Client: A lone tryptophan stands out in my target, an NYN domain-containing protein from Candidatus Saccharibacteria.

Target: MNLREAKTYIYIDVSNIRHACLWSCGFVLDFIKLYNYLKEKYPNVQEIRYYEGISSSDSKKMEHFRFLSEKVGYKICSLSRKSYIEPPKYEKYRCANCGSLNNIKVLSKNVKLKSNIDVYLTSDLLECVARSKDPINIIILSCDGDYAEAIKATLRLSPDSCVTVLATPVTEINNCLSVRLKQLSRELDRSNYKLSNINNIRDYVAQSFEGGKNKLKK

Starting minibinder: MEDSLEKLKEIFSGIVFADLVEALVEEAKKEFKDVDYENIEEIVKEYDDEINERIKEQLGENYGFDDEDIEFFKKVIAKKAFLLYKKMQ

Folding the sequences together gives this model.
Amino acid sequence: MNLREAKTYIYIDVSNIRHACLWSCGFVLDFIKLYNYLKEKYPNVQEIRYYEGISSSDSKKMEHFRFLSEKVGYKICSLSRKSYIEPPKYEKYRCANCGSLNNIKVLSKNVKLKSNIDVYLTSDLLECVARSKDPINIIILSCDGDYAEAIKATLRLSPDSCVTVLATPVTEINNCLSVRLKQLSRELDRSNYKLSNINNIRDYVAQSFEGGKNKLKK
Amino acid sequence: MEDSLEKLKEIFSGIVFADLVEALVEEAKKEFKDVDYENIEEIVKEYDDEINERIKEQLGENYGFDDEDIEFFKKVIAKKAFLLYKKMQ
Repeated sequence: MNLREAKTYIYIDVSNIRHACLWSCGFVLDFIKLYNYLKEKYPNVQEIRYYEGISSSDSKKMEHFRFLSEKVGYKICSLSRKSYIEPPKYEKYRCANCGSLNNIKVLSKNVKLKSNIDVYLTSDLLECVARSKDPINIIILSCDGDYAEAIKATLRLSPDSCVTVLATPVTEINNCLSVRLKQLSRELDRSNYKLSNINNIRDYVAQSFEGGKNKLKK
Repeated sequence: MEDSLEKLKEIFSGIVFADLVEALVEEAKKEFKDVDYENIEEIVKEYDDEINERIKEQLGENYGFDDEDIEFFKKVIAKKAFLLYKKMQ
């Protein structure tokens, strides 16, 4: 099978890759430029899926999703974020009167918002693979190691397909790339699995910035 | 000290929000003799409105940020400021 002629499906774990590009590489990903780059880079792109959680009351983000869908071309795949309460933390202190060590419960009252984007993306990916009669190209933008099992399942279902993970590089400080994704390069054939460095394309996909002032104002 | 800061600026060149990172280090050094990470977080809280404005201005309207994204960027900026300060020591 000639993968140059194969259909390409692109899955973007938006929050993960956005944060990884900033944390590890120091740039902010421009999703308009990214769409154009991906559309030109890969053959026969069928869809570019944009996975990001959203709070149901966030009308500005909903409007931005509509722009990305209607004016740019993304397939928006969103889930409502669910709230949860962080578990309590415990810290030790020494009693001033008796000197004994005690645990004190440090309560977190923060309500965290969470969405299961990786489960949603993985379900769509495996459905796509299961419906495809011919080998396909799959591009995943994420550093998250939880996709390692989904990648292996994909290749068991479609042994002649190719999965490319586009992620940040290993860094000594601020590394985001999961060792599980790097380990797949030793476990899988290079014709079926590629781990690519998104920092290599930063000139095409990074948001431009101008320098600012070095002094803070109140 | 200024020569050392210039060399470290070269190492961190090309990092987005570098101006904010440098500004936090300079402000923390004015207020504290031995800066720790909590001191930098205090500066971020003190200048919260300006930092939020500068982040939003630099990112523009096309990015589609929510408040959670802005808070993450402030954490990145604070941690990078602390790392820059420690390397200067």

Consultant: That is the target's W23, on a helix. Every structure here is modeled, so read each effect on binding as a prediction. Mutated positions belong to the binder, and each candidate builds on the baseline, the best design so far.

Client: What about F to W at position 17, in a loop, with I to F at 43, in helix 3?

Consultant: The starting design has no reliable pose, so neither has known contacts. Computed binding goes down, with no pose to explain why.

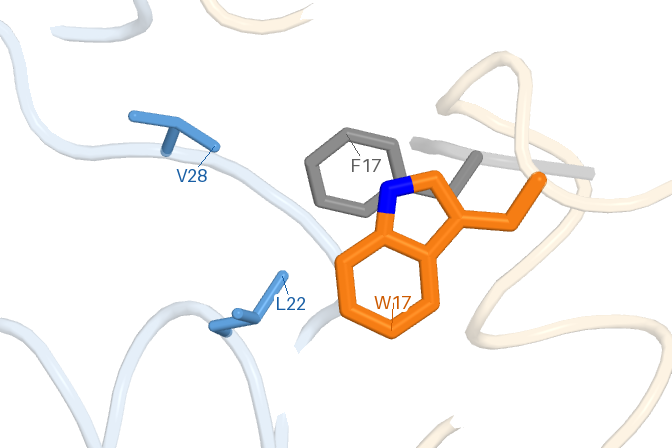
F to W at position 17 near target L22 and V28, with old side chains gray, new ones orange and target residues blue. Dashes in these pictures mark polar contacts in a single prediction; the text goes by what most predictions agree on, which may be fewer bonds.

Client: A to N at position 23, in helix 2, with I to L at 43?

Consultant: Again the original contacts are unknown. The pair is predicted to be deleterious, and placement stays uncertain.

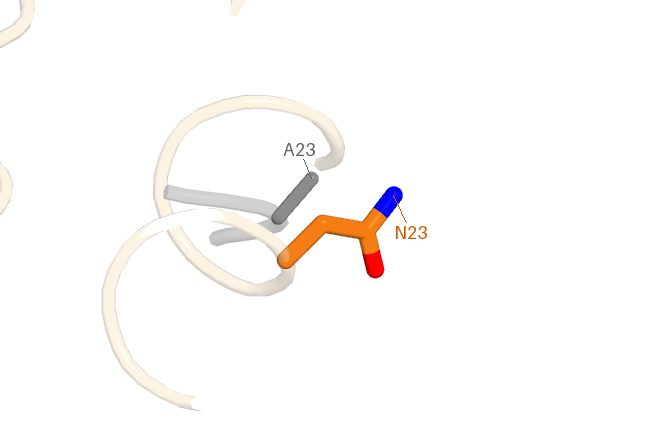
A to N at position 23, old binder overlaid on the new pose, with no target residue nearby.

Client: E to D at position 46, in helix 3?

Consultant: The glutamate has no established partner. Shortening it while keeping its charge is predicted to be neutral, leaving the pose unresolved.

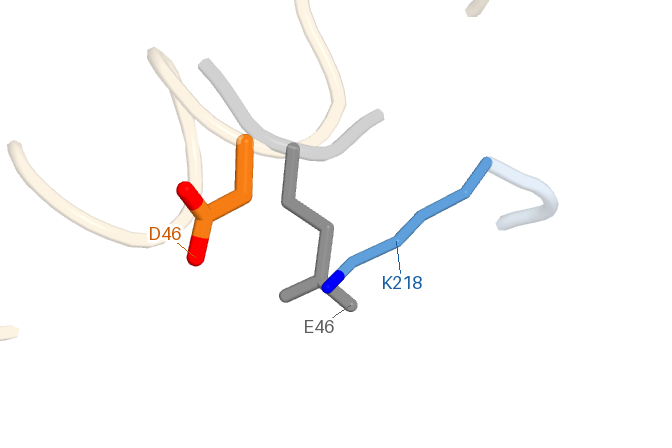
E to D at position 46 beside target K218.

Client: Take I to S at position 15, E to M at 22, N to F at 62 and L to F at 83.

Consultant: These span loops and helices 2 and 4, without assignable contacts. Computed binding stays about level, and no dependable pose emerges.

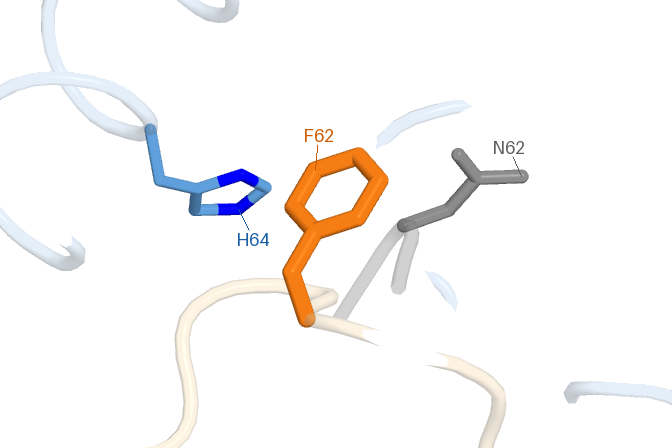
N to F at position 62 near target H64, old binder overlaid on the new pose.

Client: F to N at position 73 with L to F at 83?

Consultant: Both sit in helix 4, partners unknown. Computed binding goes down, and neither can be singled out without a pose.

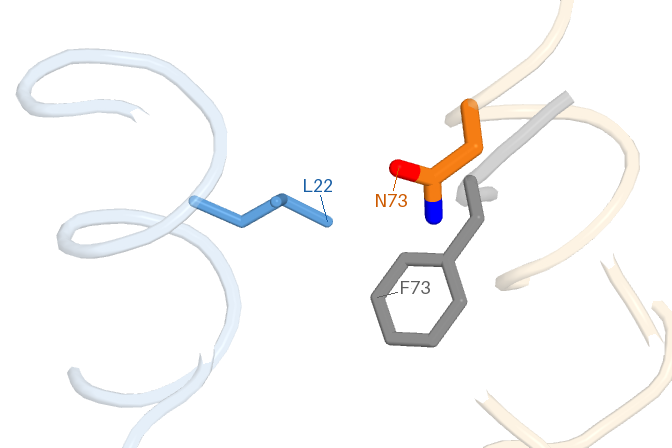
F to N at position 73 beside target L22.

Client: D to V at position 19?

Consultant: This helix 2 aspartate has no defined contacts. Valine is predicted to be deleterious. The pose remains unclear, though valine generally suits helices poorly and its side chain cannot hydrogen-bond.

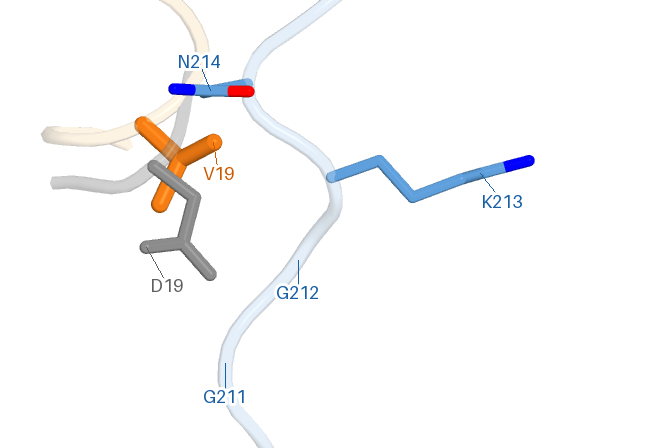
D to V at position 19 beside target G211 through N214.

Client: R to Q at position 54 and Y to Q at 63?

Consultant: They occupy helix 3 and the following loop, neither with known partners. Computed binding goes up, making this the baseline, and a credible pose appears. Binder Q54 grazes target K215 and L216, while binder Q63 rests against target Q207 and hydrogen-bonds through its backbone to target H64. Position 63 looks more involved, but neither mutation is isolated.

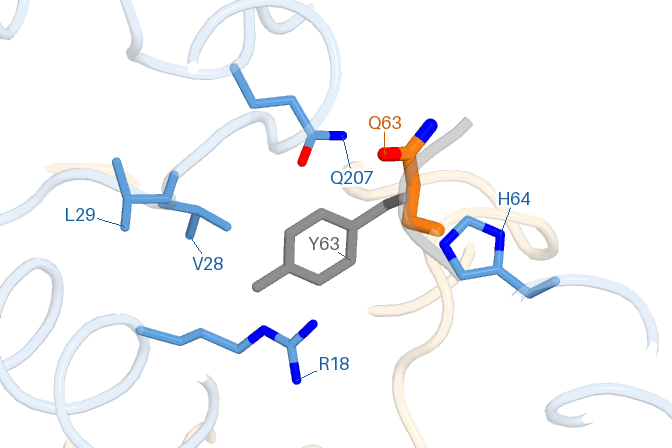
Y to Q at position 63 among target R18, V28, H64 and Q207.

Client: V to A at position 16 and D to N at 19?

Consultant: The loop valine shares a backbone hydrogen bond with target G26 and packs against it, F27, V28 and F209. The aspartate lies along target G212 and K213, bonding to K213's backbone. The pair is predicted to be beneficial and carries forward. Both hydrogen bonds survive, though alanine packs only against F209. Binder F17 now reaches target V28, and binder A23 reaches target N214 and K215, while binder E50 loses target K217. Perhaps the smaller alanine lets its neighbors settle closer.

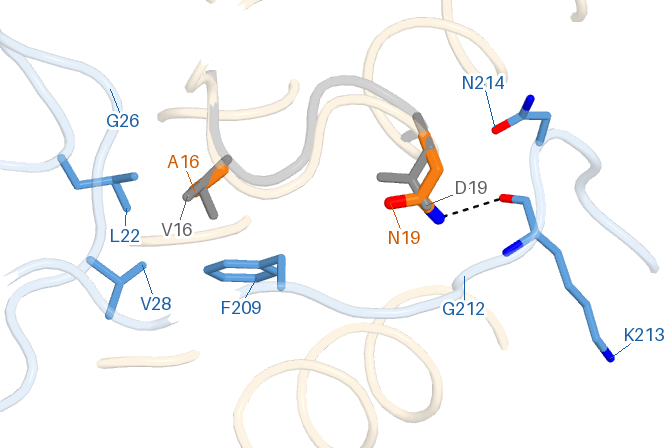
V to A at position 16 and D to N at 19, near target G26, F209 and K213.

Client: I to V at position 51, G to K at 60, F to L at 72 and K to Y at 79?

Consultant: The isoleucine brushes target L216, and the glycine, Q207. In helix 4, the phenylalanine packs against target H19 and W23, and the lysine lies on W23 and hydrogen-bonds to N174. Computed binding goes down sharply, and the pose dissolves. Disturbing two partners of W23 may be responsible.

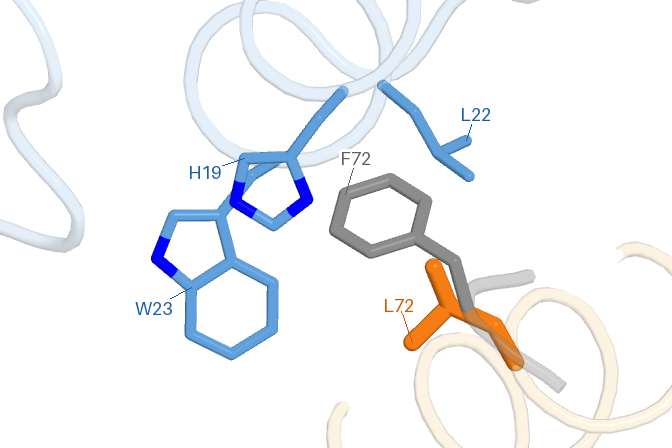
F to L at position 72 beside target H19, L22 and W23.

Client: F to A at position 73?

Consultant: That ring presses against target L22. Computed binding goes up substantially, giving a new baseline. Alanine only skims L22, but binder D69 gains contact with target R18. The ring may have held helix 4 away. Asparagine, tried earlier alongside another mutation, is smaller too but polar, so the preference seems to be small and nonpolar.

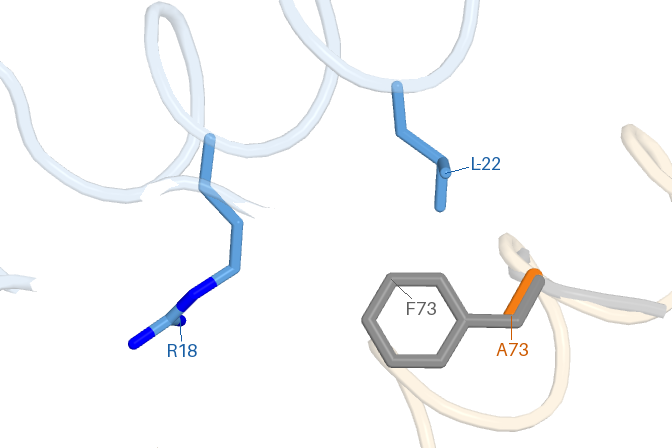
F to A at position 73 near target R18 and L22.

Client: N to L at position 19, Y to L at 47, E to K at 50 and K to P at 80?

Consultant: The first three meet the target's tail: asparagine along G212 to N214, bonding to K213's backbone, tyrosine along L216 to K218, and glutamate lightly nearby. The lysine bonds to target W23's backbone. The set is predicted to be strongly deleterious, and no reliable pose remains. Possible causes include lost hydrogen bonds, positive charge facing a lysine-rich tail, and proline distorting helix 4.

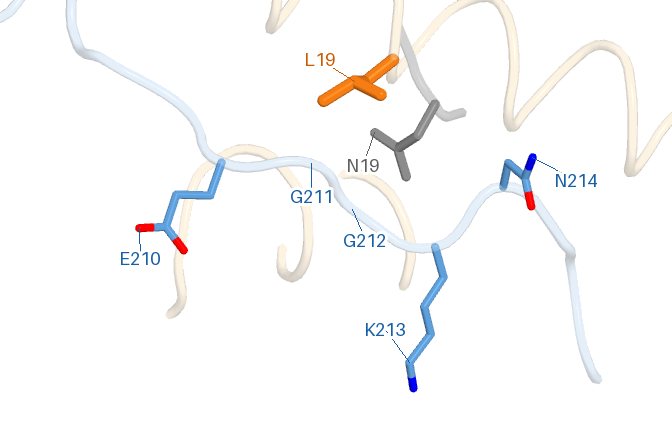
N to L at position 19, overlaid on the earlier pose beside target E210 through N214.

Client: Q to H at position 63?

Consultant: In this baseline, the glutamine touches target D30, hydrogen-bonds to Q207, and bonds through its backbone to R18. Computed binding goes down steeply, and the pose is lost. A rigid ring probably cannot reproduce glutamine's flexible reach, consistent with the lack of a pose when tyrosine sat here.

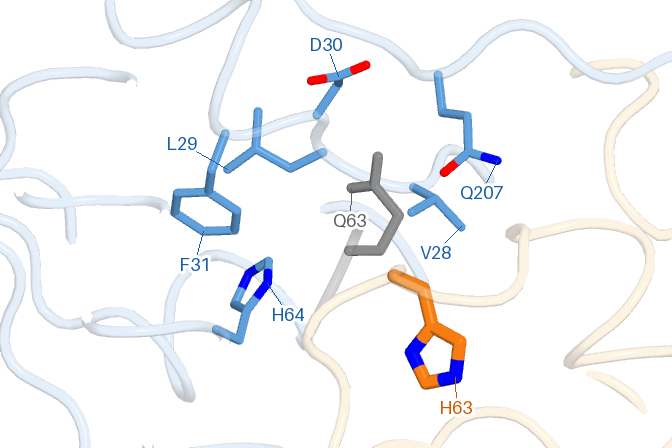
Q to H at position 63, overlaid on the earlier pose near target D30, H64 and Q207.

Client: Y to H at position 47?

Consultant: The tyrosine lies against target L216, K217 and K218. The swap is predicted to be neutral, so tyrosine stays. Histidine keeps L216 and bonds to K217's backbone, perhaps offsetting reduced packing.

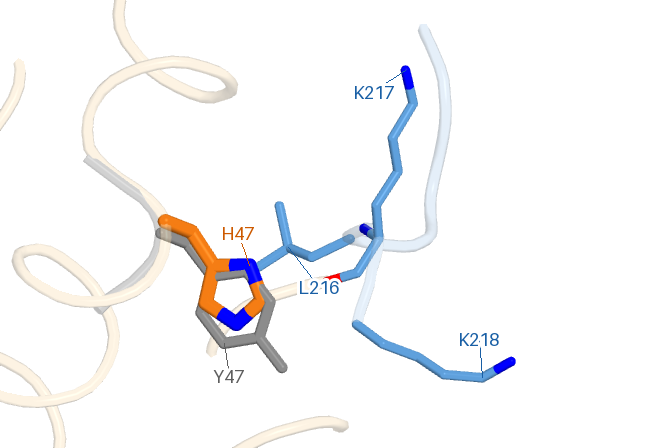
Y to H at position 47 beside target L216, K217 and K218.

Client: K to E at position 7 and I to Q at 11?

Consultant: Both lie in helix 1, without lasting target contact. Computed binding hardly moves, and the baseline stands. The replacements also miss the target, which likely explains it.

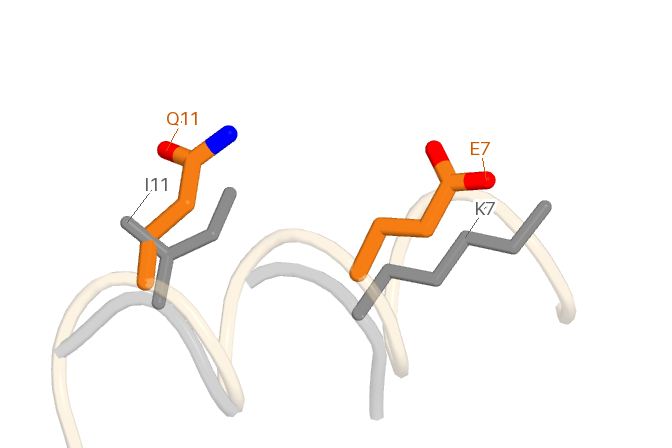
K to E at position 7 and I to Q at 11, with no target residue nearby.

Client: A to E at position 23 and K to L at 80?

Consultant: The alanine nestles against target N214, K215 and L216, and the lysine bonds to target W23's backbone. Together the mutations are predicted to be highly deleterious. Leucine makes no stable contact, glutamate loses N214, and binder N19 loses its bond to target K213. Both anchors may suffer.

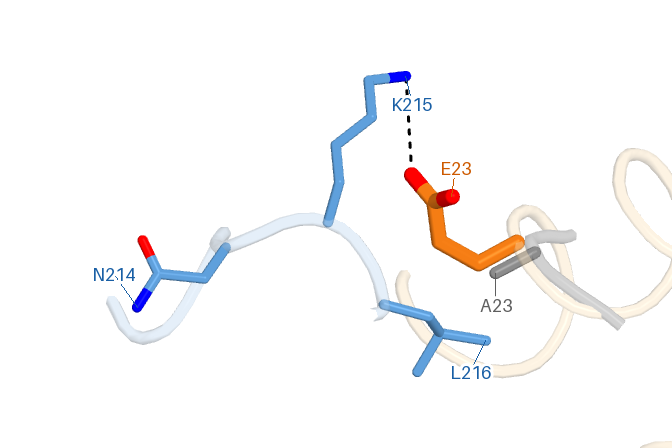
A to E at position 23 beside target N214, K215 and L216.

Client: A to S at position 23 and F to L at 72?

Consultant: The alanine has those same tail contacts, and the phenylalanine covers target H19 and W23. Computed binding goes down a long way. Leucine keeps both partners and adds target L22, but serine retains only L216. Binder F17 loses L22, and binder N19 again loses its K213 bond. Polarity at 23 may unsettle the tail, or the ring at 72 may matter; neither is tested alone.

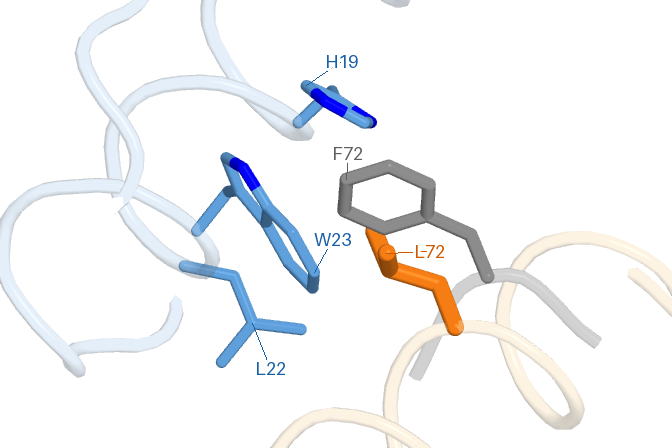
F to L at position 72 against target H19, L22 and W23.

Client: L to V at position 59, F to W at 65, V to A at 76 and L to Y at 83?

Consultant: On the target, L59's partners are V28 and, through its backbone, Q207; F65's are R18 and V28; V76's are L22 and W23; and L83's is I173. The combination is predicted to be beneficial and becomes the baseline. Those contacts persist, except between position 59 and V28. Binder Q63 adds hydrogen bonds to target D30 and F31's backbone, and binder K80 adds one to target L22's backbone, although some tail packing disappears. Rebalanced side-chain sizes may improve the fit, but the credit is shared.

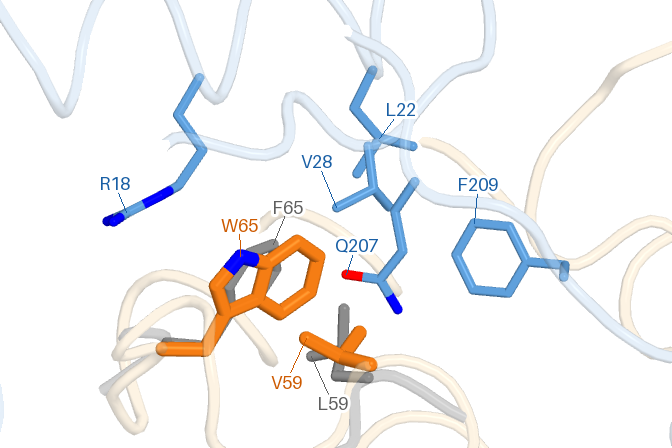
F to W at position 65 and L to V at 59, near target R18, V28 and Q207.

Client: Which design comes out best?

Consultant: This last one, with computed binding far above the start and a confidently modeled interface: MEDSLEKLKEIFSGIAFANLVEALVEEAKKEFKDVDYENIEEIVKEYDDEINEQIKEQVGENQGWDDEDIEFAKKAIAKKAFYLYKKMQ

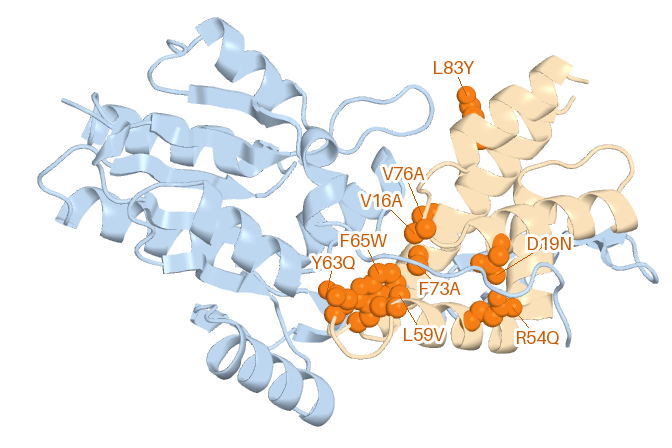
The final complex, target pale blue and binder pale orange, with mutated side chains as orange spheres.

Client: So what does this target want?

Consultant: The predictions most clearly favor glutamine at binder position 63, hydrogen-bonding to target D30 and Q207, and alanine at 73, beside target L22. With less direct evidence, they favor binder F72, A76 and K79 around target W23, aromatics at 17 and 65 against target V28, and binder K80 bonding to the target's backbone. Binder D66, E68 and D69 supply salt bridges to target K61, R81 and R18. Along the tail, the favored binder has asparagine at 19, alanine at 23, and tyrosine or histidine at 47. The predictions argue against rings at 63 or 73 and, more tentatively, hydrophobic residues at 19, polar ones at 23, and giving up F72 or K80.